# Side-chain swaps in an antibody Fv against a Vulcanisaeta KaiB domain

This site poses a problem of mixed chemistry: aromatic rings sit on loops among charged side chains, next to a helix with exposed nonpolar residues. A binder has to cover greasy surface while accommodating the polar groups around it. The target is a KaiB domain-containing protein from Vulcanisaeta, and the binder is an antibody Fv. All structures and binding effects described here are predicted, not measured.

Target sequence: MAKIMIIITSKWDYLKDQLDALCTQVLKAGINCEIKSYDEPEAMKFIIRYGINNGMVRIPQIYIIDNDKVRQVKYRVTNDLKLVIDDFNNPNQ

Starting Fv: VH: QVQLVQSGAEVKKPGASVKVSCKASGYIFNTHSMNWVRQAPRQGLEWMGMIQPYKGKTRYAQKFKDRVTMTRDTSTSTVYMELSSLRSEDTAVYYCARNLFFNSEDNSSYWGQGTLVTVSS VL: DIVMTQTPLSLSVTPGQPASISCRSSESSQHSDLRPLLYWYLHKPGQPPQLLIYLLSYRASGVPDRFSGSGSGTDFTLKISRVEAEDVGVYYCMQNLKNRFTFGGGTKVEIK

Predicted structure:
């Protein structure tokens, strides 16, 4: 069963173009990818179940679904506003 | 500490324009959209629109789309709202507010102090 | 744009008593039982508006647990289990569908 990446964002997210590029990149690696707006019903179900931390909801949120297991992908943003996902290749994370 | 500091009160005649400023500090300016909300006397809050400062992308409420322009200056971390063709009904307090419904610390505390704009003949 | 209608327009409450504020949307924002795009603000005299409730029922940081939000379909409610003097002000519901924000007309809460 193929892995699926779900990216939850908005049209007004300053990272939107880099998230589109990420989706293209993982499709080339054989991972399905979907970008959803935070206000879509399916996206809101992810946010409610997985994406509230200490009463806070942040976007973007990135998830990988693999055989019905959901993992939230951690990311950071550099001082020049570049999206970085450090843990793609670290199996111990 | 996040602060939004707005320009001072203005008195305008009908048909004029007003440009209200909102200077942001305490965070990376380009990472959050800025909203403009107004409150006329004895009226409720009314959203006017928003700007995403990173690319200057805007979205306006339908009521204001033909009269409002929102811009920003990233070098001074300042957003601007300009309302043209003023009428007496535009007399209101105008607020800038960071789009904070996804921030747990105080989700509503990042509003400017408000700018009174009075439109009178 | 979605119209948000609040009732009552004003509410006079004895301290320590409950209060309930209703908000109705002109259109359903969701087809499911989840109505997460609803928010409640309190506008106290001399202060900027303060977020109380986000995503229908979650309290913002520092908001006391006497405040609760609920609702389904087009009908939403803010409850204050025991009104205190510091709760005086105008309460607004707000929706955020497709990054278009619409406030209700407001409910003024006063102490008897």
């Amino acid at each position: 069963m193929a892995k699926i990446m779900i990216i939850i964002t908005s049209k007004w997210d300053y990272l939107k173009d880099q998230l589109d590029a990420l989706c293209t990149q993982v499709l080339k690696a054989g991972i399905n990818c979907e970008i959803k707006s935070y206000d879509e019903p399916e996206a809101m179900k992810f946010i409610i179940r997985y994406g509230i931390n200490n009463g806070m909801v942040r976007i973007p949120q990135i998830y990988i679904i693999d055989n019905d297991k959901v993992r939230q992908v951690k990311y950071r943003v550099t001082n020049d506003l570049k999206l970085v996902i450090d843990d793609f290749n670290n199996p111990n994370q | 500490q996040v602060q939004l500091v707005q320009s001072g009160a203005e008195v305008k005649k009908p048909g004029a324009s007003v440009k209200v400023s909102c200077k942001a500090s305490g965070y990376i300016f380009n990472t959050h959209s800025m909203n403009w909300v107004r409150q006329a006397p004895r009226q409720g809050l009314e959203w006017m629109g928003m700007i995403q400062p990173y690319k200057g992308k805007t979205r306006y409420a339908q009521k204001f789309k033909d009269r409002v322009t929102m811009t920003r200056d990233t070098s001074t971390s300042t957003v601007y709202m300009e309302l043209s063709s003023l009428r007496s009904e535009d007399t209101a307090v105008y607020y800038c507010a960071r789009n904070l419904f996804f921030n747990s610390e105080d989700n509503s505390s990042y509003w400017g102090q408000g700018t009174l704009v009075t439109v009178s003949s | 744009d979605i119209v948000m209608t609040q009732t009552p327009l004003s509410l006079s409450v004895t301290p320590g008593q409950p209060a309930s504020i209703s908000c109705r949307s002109s259109e359903s924002s969701q087809h499911s039982d989840l109505r997460p795009l609803l928010y409640w603000y309190l506008h106290k005299p001399g202060q900027p508006p303060q977020l109380l409730i986000y995503l229908l029922s979650y309290r913002a940081s520092g908001v006391p647990d006497r405040f609760s939000g609920s609702g389904s379909g087009t009908d939403f409610t803010l409850k204050i289990s025991r009104v205190e003097a510091e709760d005086v002000g105008v309460y607004y519901c707000m929706q955020n569908l497709k990054n278009r924000f619409t406030f209700g007309g407001g409910t003024k809460v006063e102490i008897k």

Numbering is sequential along each chain and follows no antibody convention. Binder residues are marked heavy or light. Each variant is built on and compared with the reference, the best design up to that point.

## Heavy Y54→K

With lysine at heavy 54, in CDR-H2, computed binding goes down sharply. The tyrosine rests against target Y14 and L81, whereas the lysine variant yields no reliable model of the complex. A flexible, charged chain is probably a poor substitute for a ring beside these aromatic and aliphatic partners. The starting design remains the reference.

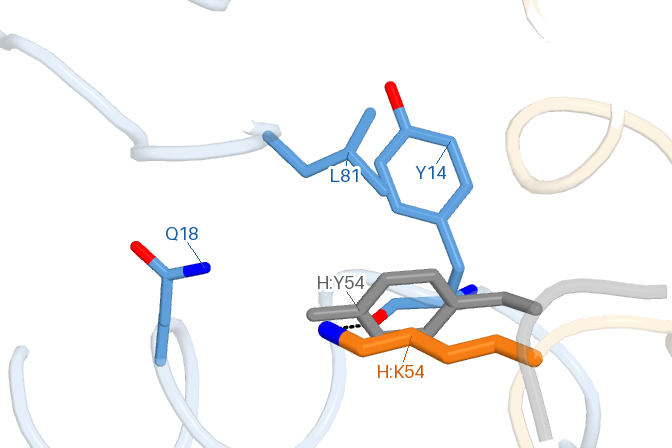
Heavy Y54→K, with the old side chain in gray, the new one in orange, and target Y14, Q18 and L81 in blue. Dashes in these pictures mark polar contacts in a single prediction; some don't hold up in repeat predictions, and the text doesn't count them.

## Light N99→D

Aspartate at light 99, in CDR-L3, gives a better predicted binder. The asparagine lies against target W12 and Y38 but hydrogen-bonds only to Y38; the aspartate bonds to both and still touches W12. A carboxylate can accept hydrogen bonds from both an indole NH and a phenolic OH, which may explain the gain. It comes even though light L37, L97 and K98 lose their contacts with target D39. This variant becomes the reference.

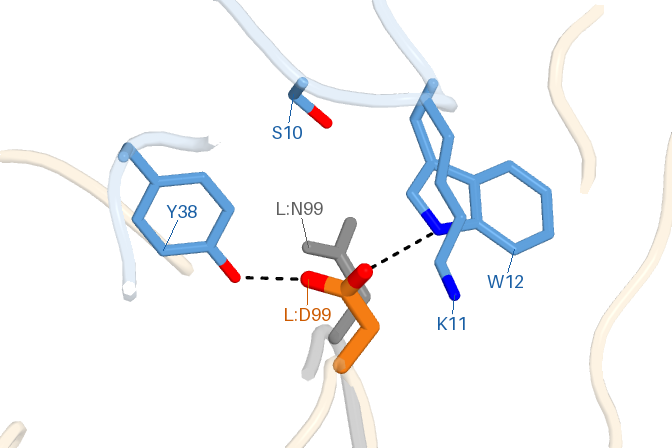
Light N99→D beside target S10, K11, W12 and Y38.

## Light D99→E

Lengthening light D99 to glutamate produces a variant that underperforms in silico. The charge and the hydrogen bond to target W12 survive, but the bond to target Y38 gives way to simple contact, and a new one forms with target S10. Light L37 also regains target D39. Charge alone seems insufficient: the shorter acid appears better placed to bridge the two rings, and it stays.

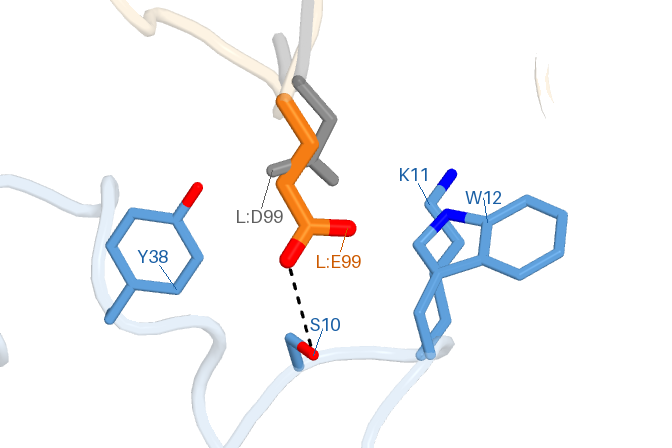
Light D99→E with target S10, K11, W12 and Y38.

## Light D99→F

Phenylalanine at light 99 is strongly disfavored by the calculation. Its ring meets target S10, W12 and Y38 but cannot make the aspartate's hydrogen bonds. Elsewhere, light L34 picks up target K45, and light L37 and K98 engage target D39. The added contact apparently fails to pay for losing the polar bridge.

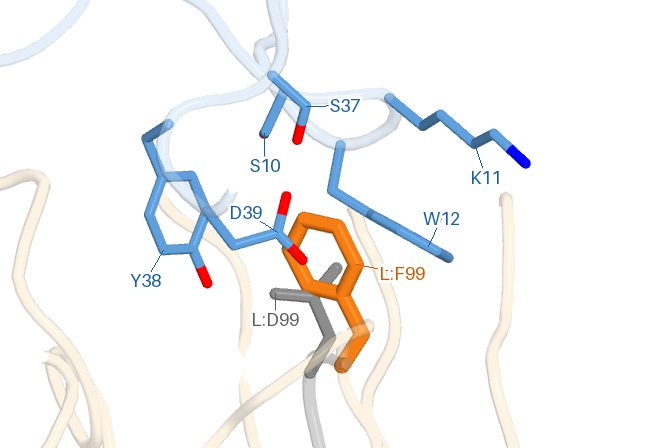
Light D99→F among target residues including S10, W12, Y38 and D39.

## Light D99→G

Swapping light D99 for glycine makes a far poorer predicted binder. No dependable bound structure emerges, so the new contacts are unknown. Glycine has no side chain to offer target W12 or Y38, consistent with the idea that bonding to both matters. Light D99 is carried forward.

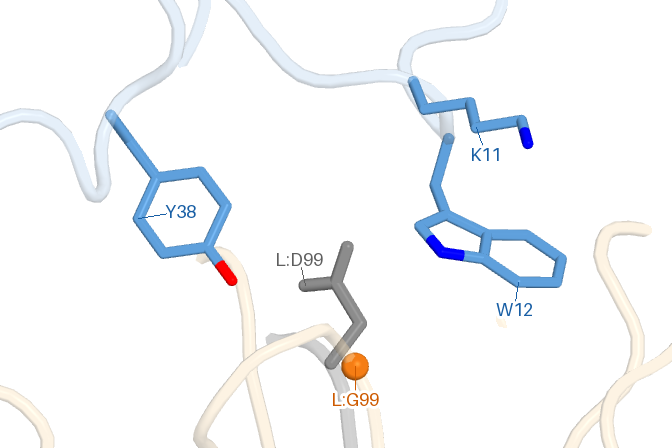
Light D99→G near target K11, W12 and Y38.

## Heavy T31→N

Computed binding falls steeply when heavy T31, in CDR-H1, becomes asparagine. The threonine sits against target Y14, while the variant cannot be placed on the target with confidence. Threonine's methyl group may suit the ring better than a polar amide does, though there is no trustworthy geometry to confirm it. The threonine stays.

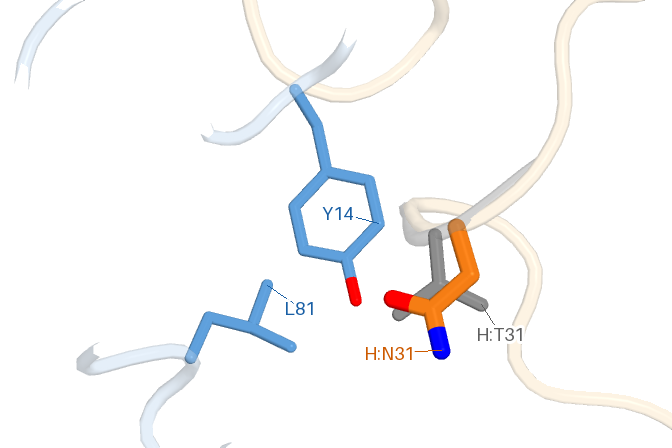
Heavy T31→N alongside target Y14 and L81.

## Heavy Y54→W and heavy F101→I

Tryptophan at heavy 54 together with isoleucine at heavy 101 leaves computed binding about level. The tryptophan covers target Y14 and L81, as the tyrosine does. In CDR-H3, the phenylalanine only grazes target I59, and the isoleucine leans on target Y38 instead. Both swaps preserve a largely nonpolar surface, which may be why the pair is tolerated, although opposing effects could also cancel. Neither is kept.

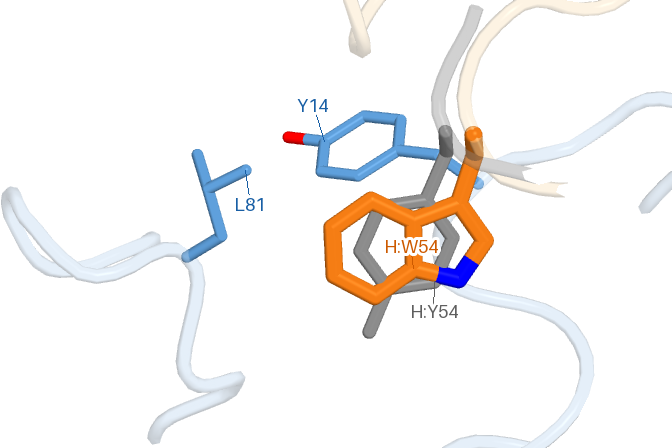
Heavy Y54→W with target Y14 and L81.

## Light N96→R

The variant with arginine at light 96, in CDR-L3, is far inferior by the score. Like the asparagine, the arginine hydrogen-bonds to target Y38, and it adds packing against that residue. Nearby light D99, however, loses its hydrogen bonds to target W12 and Y38, along with its packing against W12. The long cation plausibly displaces or diverts the aspartate, showing how a swap can keep its own contact while costing a neighbor's. The reference is unchanged.

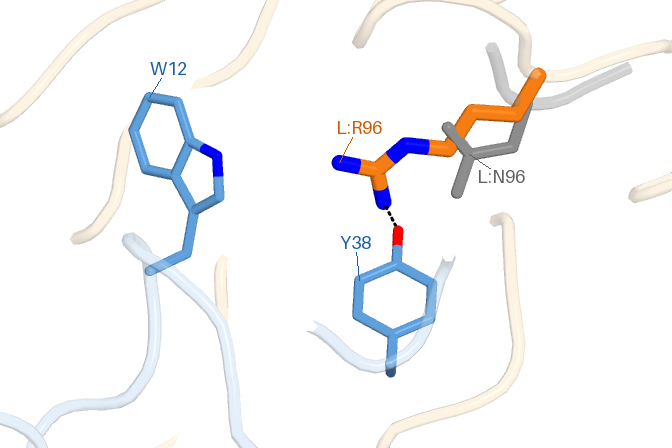
Light N96→R next to target W12 and Y38.

## Heavy S33→F

Replacing heavy S33 with phenylalanine sends computed binding far down. This CDR-H1 serine just brushes target W12, and the variant has no convincing bound arrangement. The space may be too small for a benzyl group, but that is an inference from size alone. The swap is dropped.

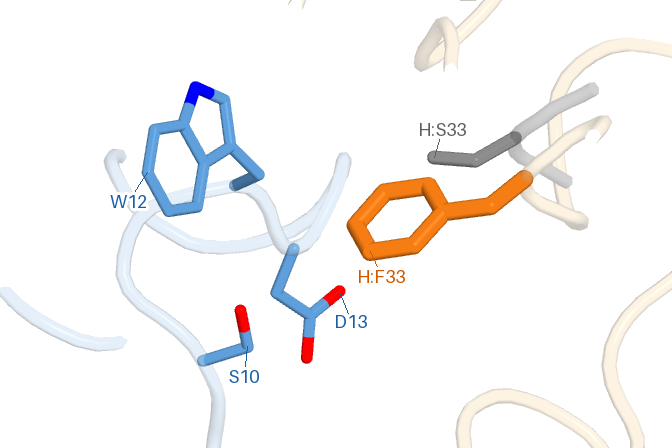
Heavy S33→F near target S10, W12 and D13.

## Heavy Q52→Y

A tyrosine in place of heavy Q52, in CDR-H2, underperforms in silico by a wide margin. In the reference, the glutamine lies against target W12. The tyrosine complex is too uncertain to interpret; possibly a rigid ring cannot fit where the slimmer amide approaches the target loop. The glutamine is retained.

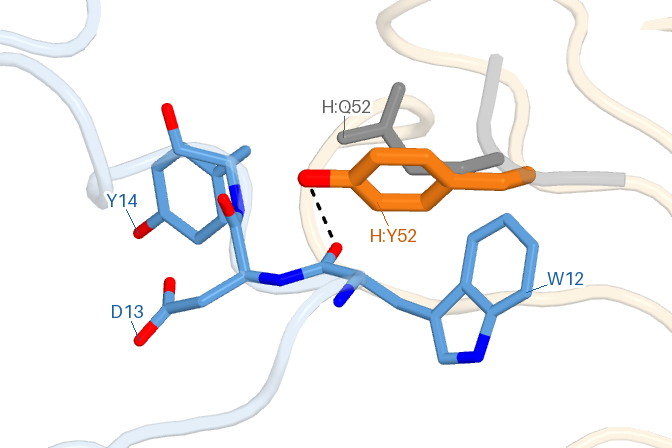
Heavy Q52→Y beside target W12, D13 and Y14.

## Heavy F101→R

The calculation disfavors arginine at heavy 101. Where the phenylalanine makes only glancing contact with target I59, the arginine hydrogen-bonds to target S10 and rests on Y38. Heavy N103 also gains a backbone-to-backbone hydrogen bond with target V57. Against these additions, light D99 loses its bond to target W12. As with light N96→R, an introduced cation seems to disturb the aspartate's bridge, here less completely and at a smaller cost. The phenylalanine stays.

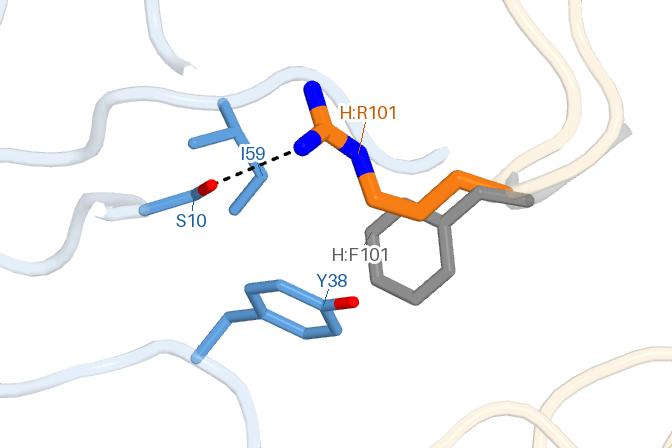
Heavy F101→R with target S10, Y38 and I59.

## Light D33→V

Valine at light 33, in CDR-L1, is neither favored nor disfavored by the calculation. The aspartate scarcely reaches target P41, and the valine has no persistent partner on the target. With so little contact at stake in this reference, the position appears able to lose its charge. The swap is not carried forward.

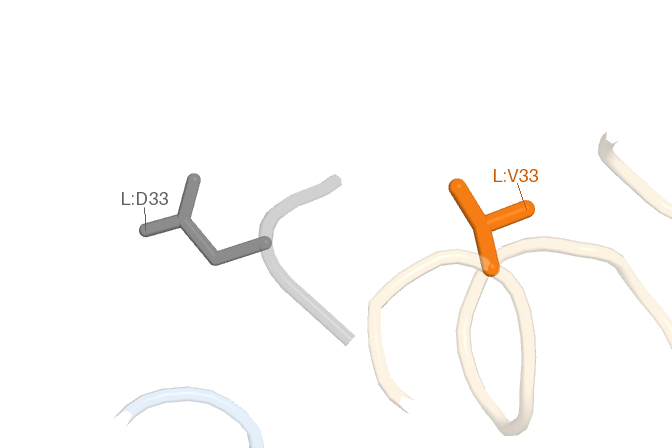
Light D33→V, with the old binder laid onto the new pose and no target residue close enough to be drawn.

## Light R35→Q and light Y54→T

Combining glutamine at light 35 with threonine at light 54 gives a predicted binder on a par with the reference. The glutamine keeps the arginine's contacts with target M44 and I48, suggesting that this helical patch needs no positive charge. At framework position light 54, the tyrosine's hydrogen bond to the backbone of target G55 dwindles to a faint touch from threonine. That bond seems dispensable in this combination. The reference keeps both original residues.

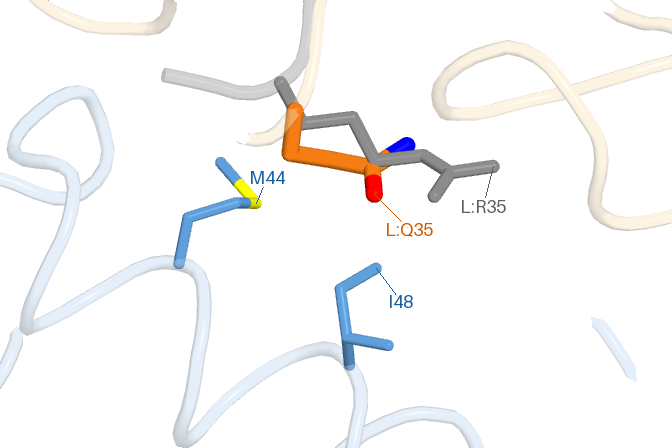
Light R35→Q against target M44 and I48.

## Heavy K57→M and heavy F102→L

With methionine at heavy 57 and leucine at heavy 102, the variant outperforms the reference in silico. In CDR-H2, the methionine gives up the lysine's hydrogen bond to the backbone of target K11 but stays against target W12. In CDR-H3, the leucine retains the phenylalanine's contacts with target Y38 and V57 and loses I59. An uncharged chain may suit the indole better, or the smaller leucine may settle more easily, but neither swap is tested alone, so neither can take the credit. Both enter the new reference.

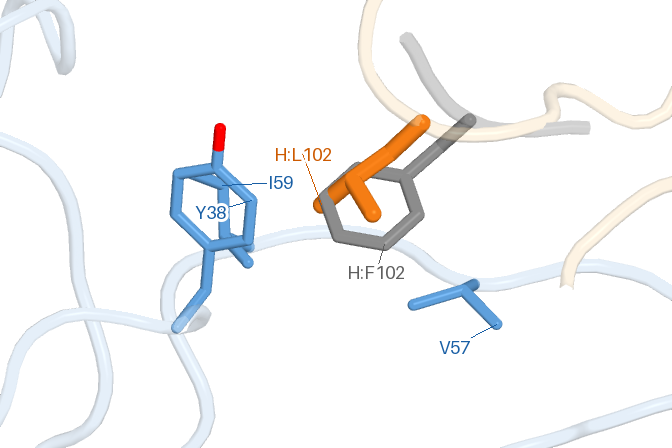
Heavy F102→L with target Y38, V57 and I59.

## Light R35→Y

Computed binding holds roughly steady when light R35, in CDR-L1, becomes tyrosine. In the current reference the arginine touches target I48, and the tyrosine spans both M44 and I48. The broader coverage brings no clear benefit. Together with the earlier glutamine variant, this suggests a permissive position. The arginine remains.

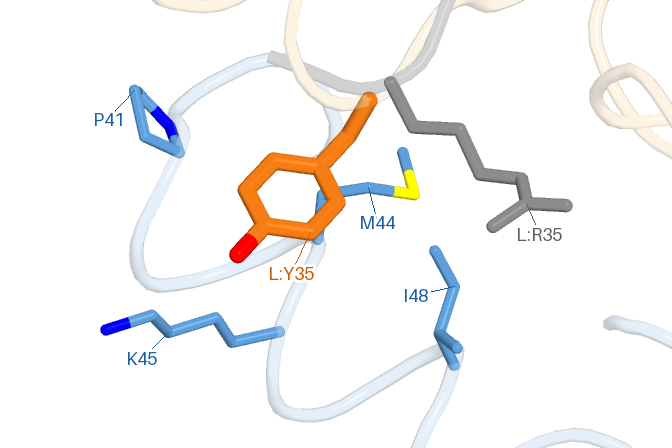
Light R35→Y near target P41, M44, K45 and I48.

## Heavy S33→V

The variant with valine at heavy 33 is superior by the score. Serine and valine both only skim target W12, so the contacts do not explain the gain. A small, branched, nonpolar group might fill space or steady CDR-H1 where phenylalanine is too large. The swap is kept.

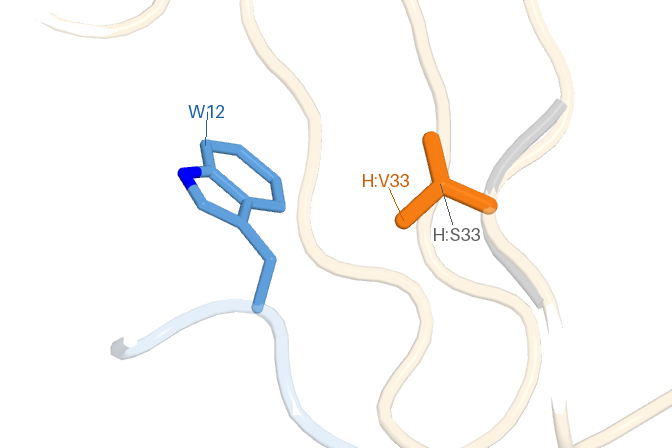
Heavy S33→V beside target W12.

## The resulting Fv

The best design overall carries light N99→D, heavy K57→M, heavy F102→L and heavy S33→V. It is a far better predicted binder than the starting Fv, and its interface is modelled with confidence.

Final Fv: VH: QVQLVQSGAEVKKPGASVKVSCKASGYIFNTHVMNWVRQAPRQGLEWMGMIQPYKGMTRYAQKFKDRVTMTRDTSTSTVYMELSSLRSEDTAVYYCARNLFLNSEDNSSYWGQGTLVTVSS VL: DIVMTQTPLSLSVTPGQPASISCRSSESSQHSDLRPLLYWYLHKPGQPPQLLIYLLSYRASGVPDRFSGSGSGTDFTLKISRVEAEDVGVYYCMQNLKDRFTFGGGTKVEIK

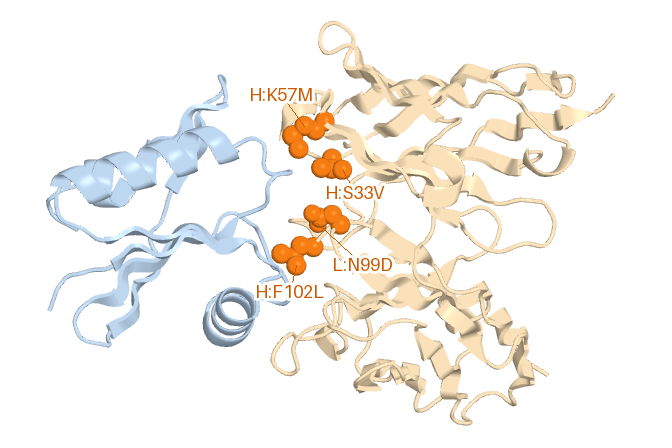
The whole final complex, with the target in pale blue, the binder in pale orange, and side chains that differ from the start as orange spheres.

## What this target wants from a binder

The predictions favor an interface organized around target W12 and Y38. Light 99 does best as a short acid that hydrogen-bonds to both, even though target D39 carries the same charge nearby, and light N96 adds its own bond to Y38. Heavy M50, Q52, M57 and R59 surround target W12, while heavy L102 meets target Y38 and V57. Heavy M57 and L102 are supported only as a pair. At heavy 33, a compact valine is preferred.

Toward target Y14 and L81, the calculations favor an aromatic ring at heavy 54 and threonine at heavy 31. Heavy K55 forms a modelled salt bridge with target D17, though no swap tests it. Light 33, 35 and 54 appear more forgiving.

The predictions argue against lengthening, removing or making hydrophobic the side chain of light D99, and against arginine at light 96 or heavy 101, where it comes with a loss of that aspartate's bonding. They also disfavor bulky rings at heavy 33 and 52, lysine at heavy 54 and asparagine at heavy 31. At this site, preserving well-placed hydrogen bonds to target W12 and Y38 appears to matter more than adding contacts.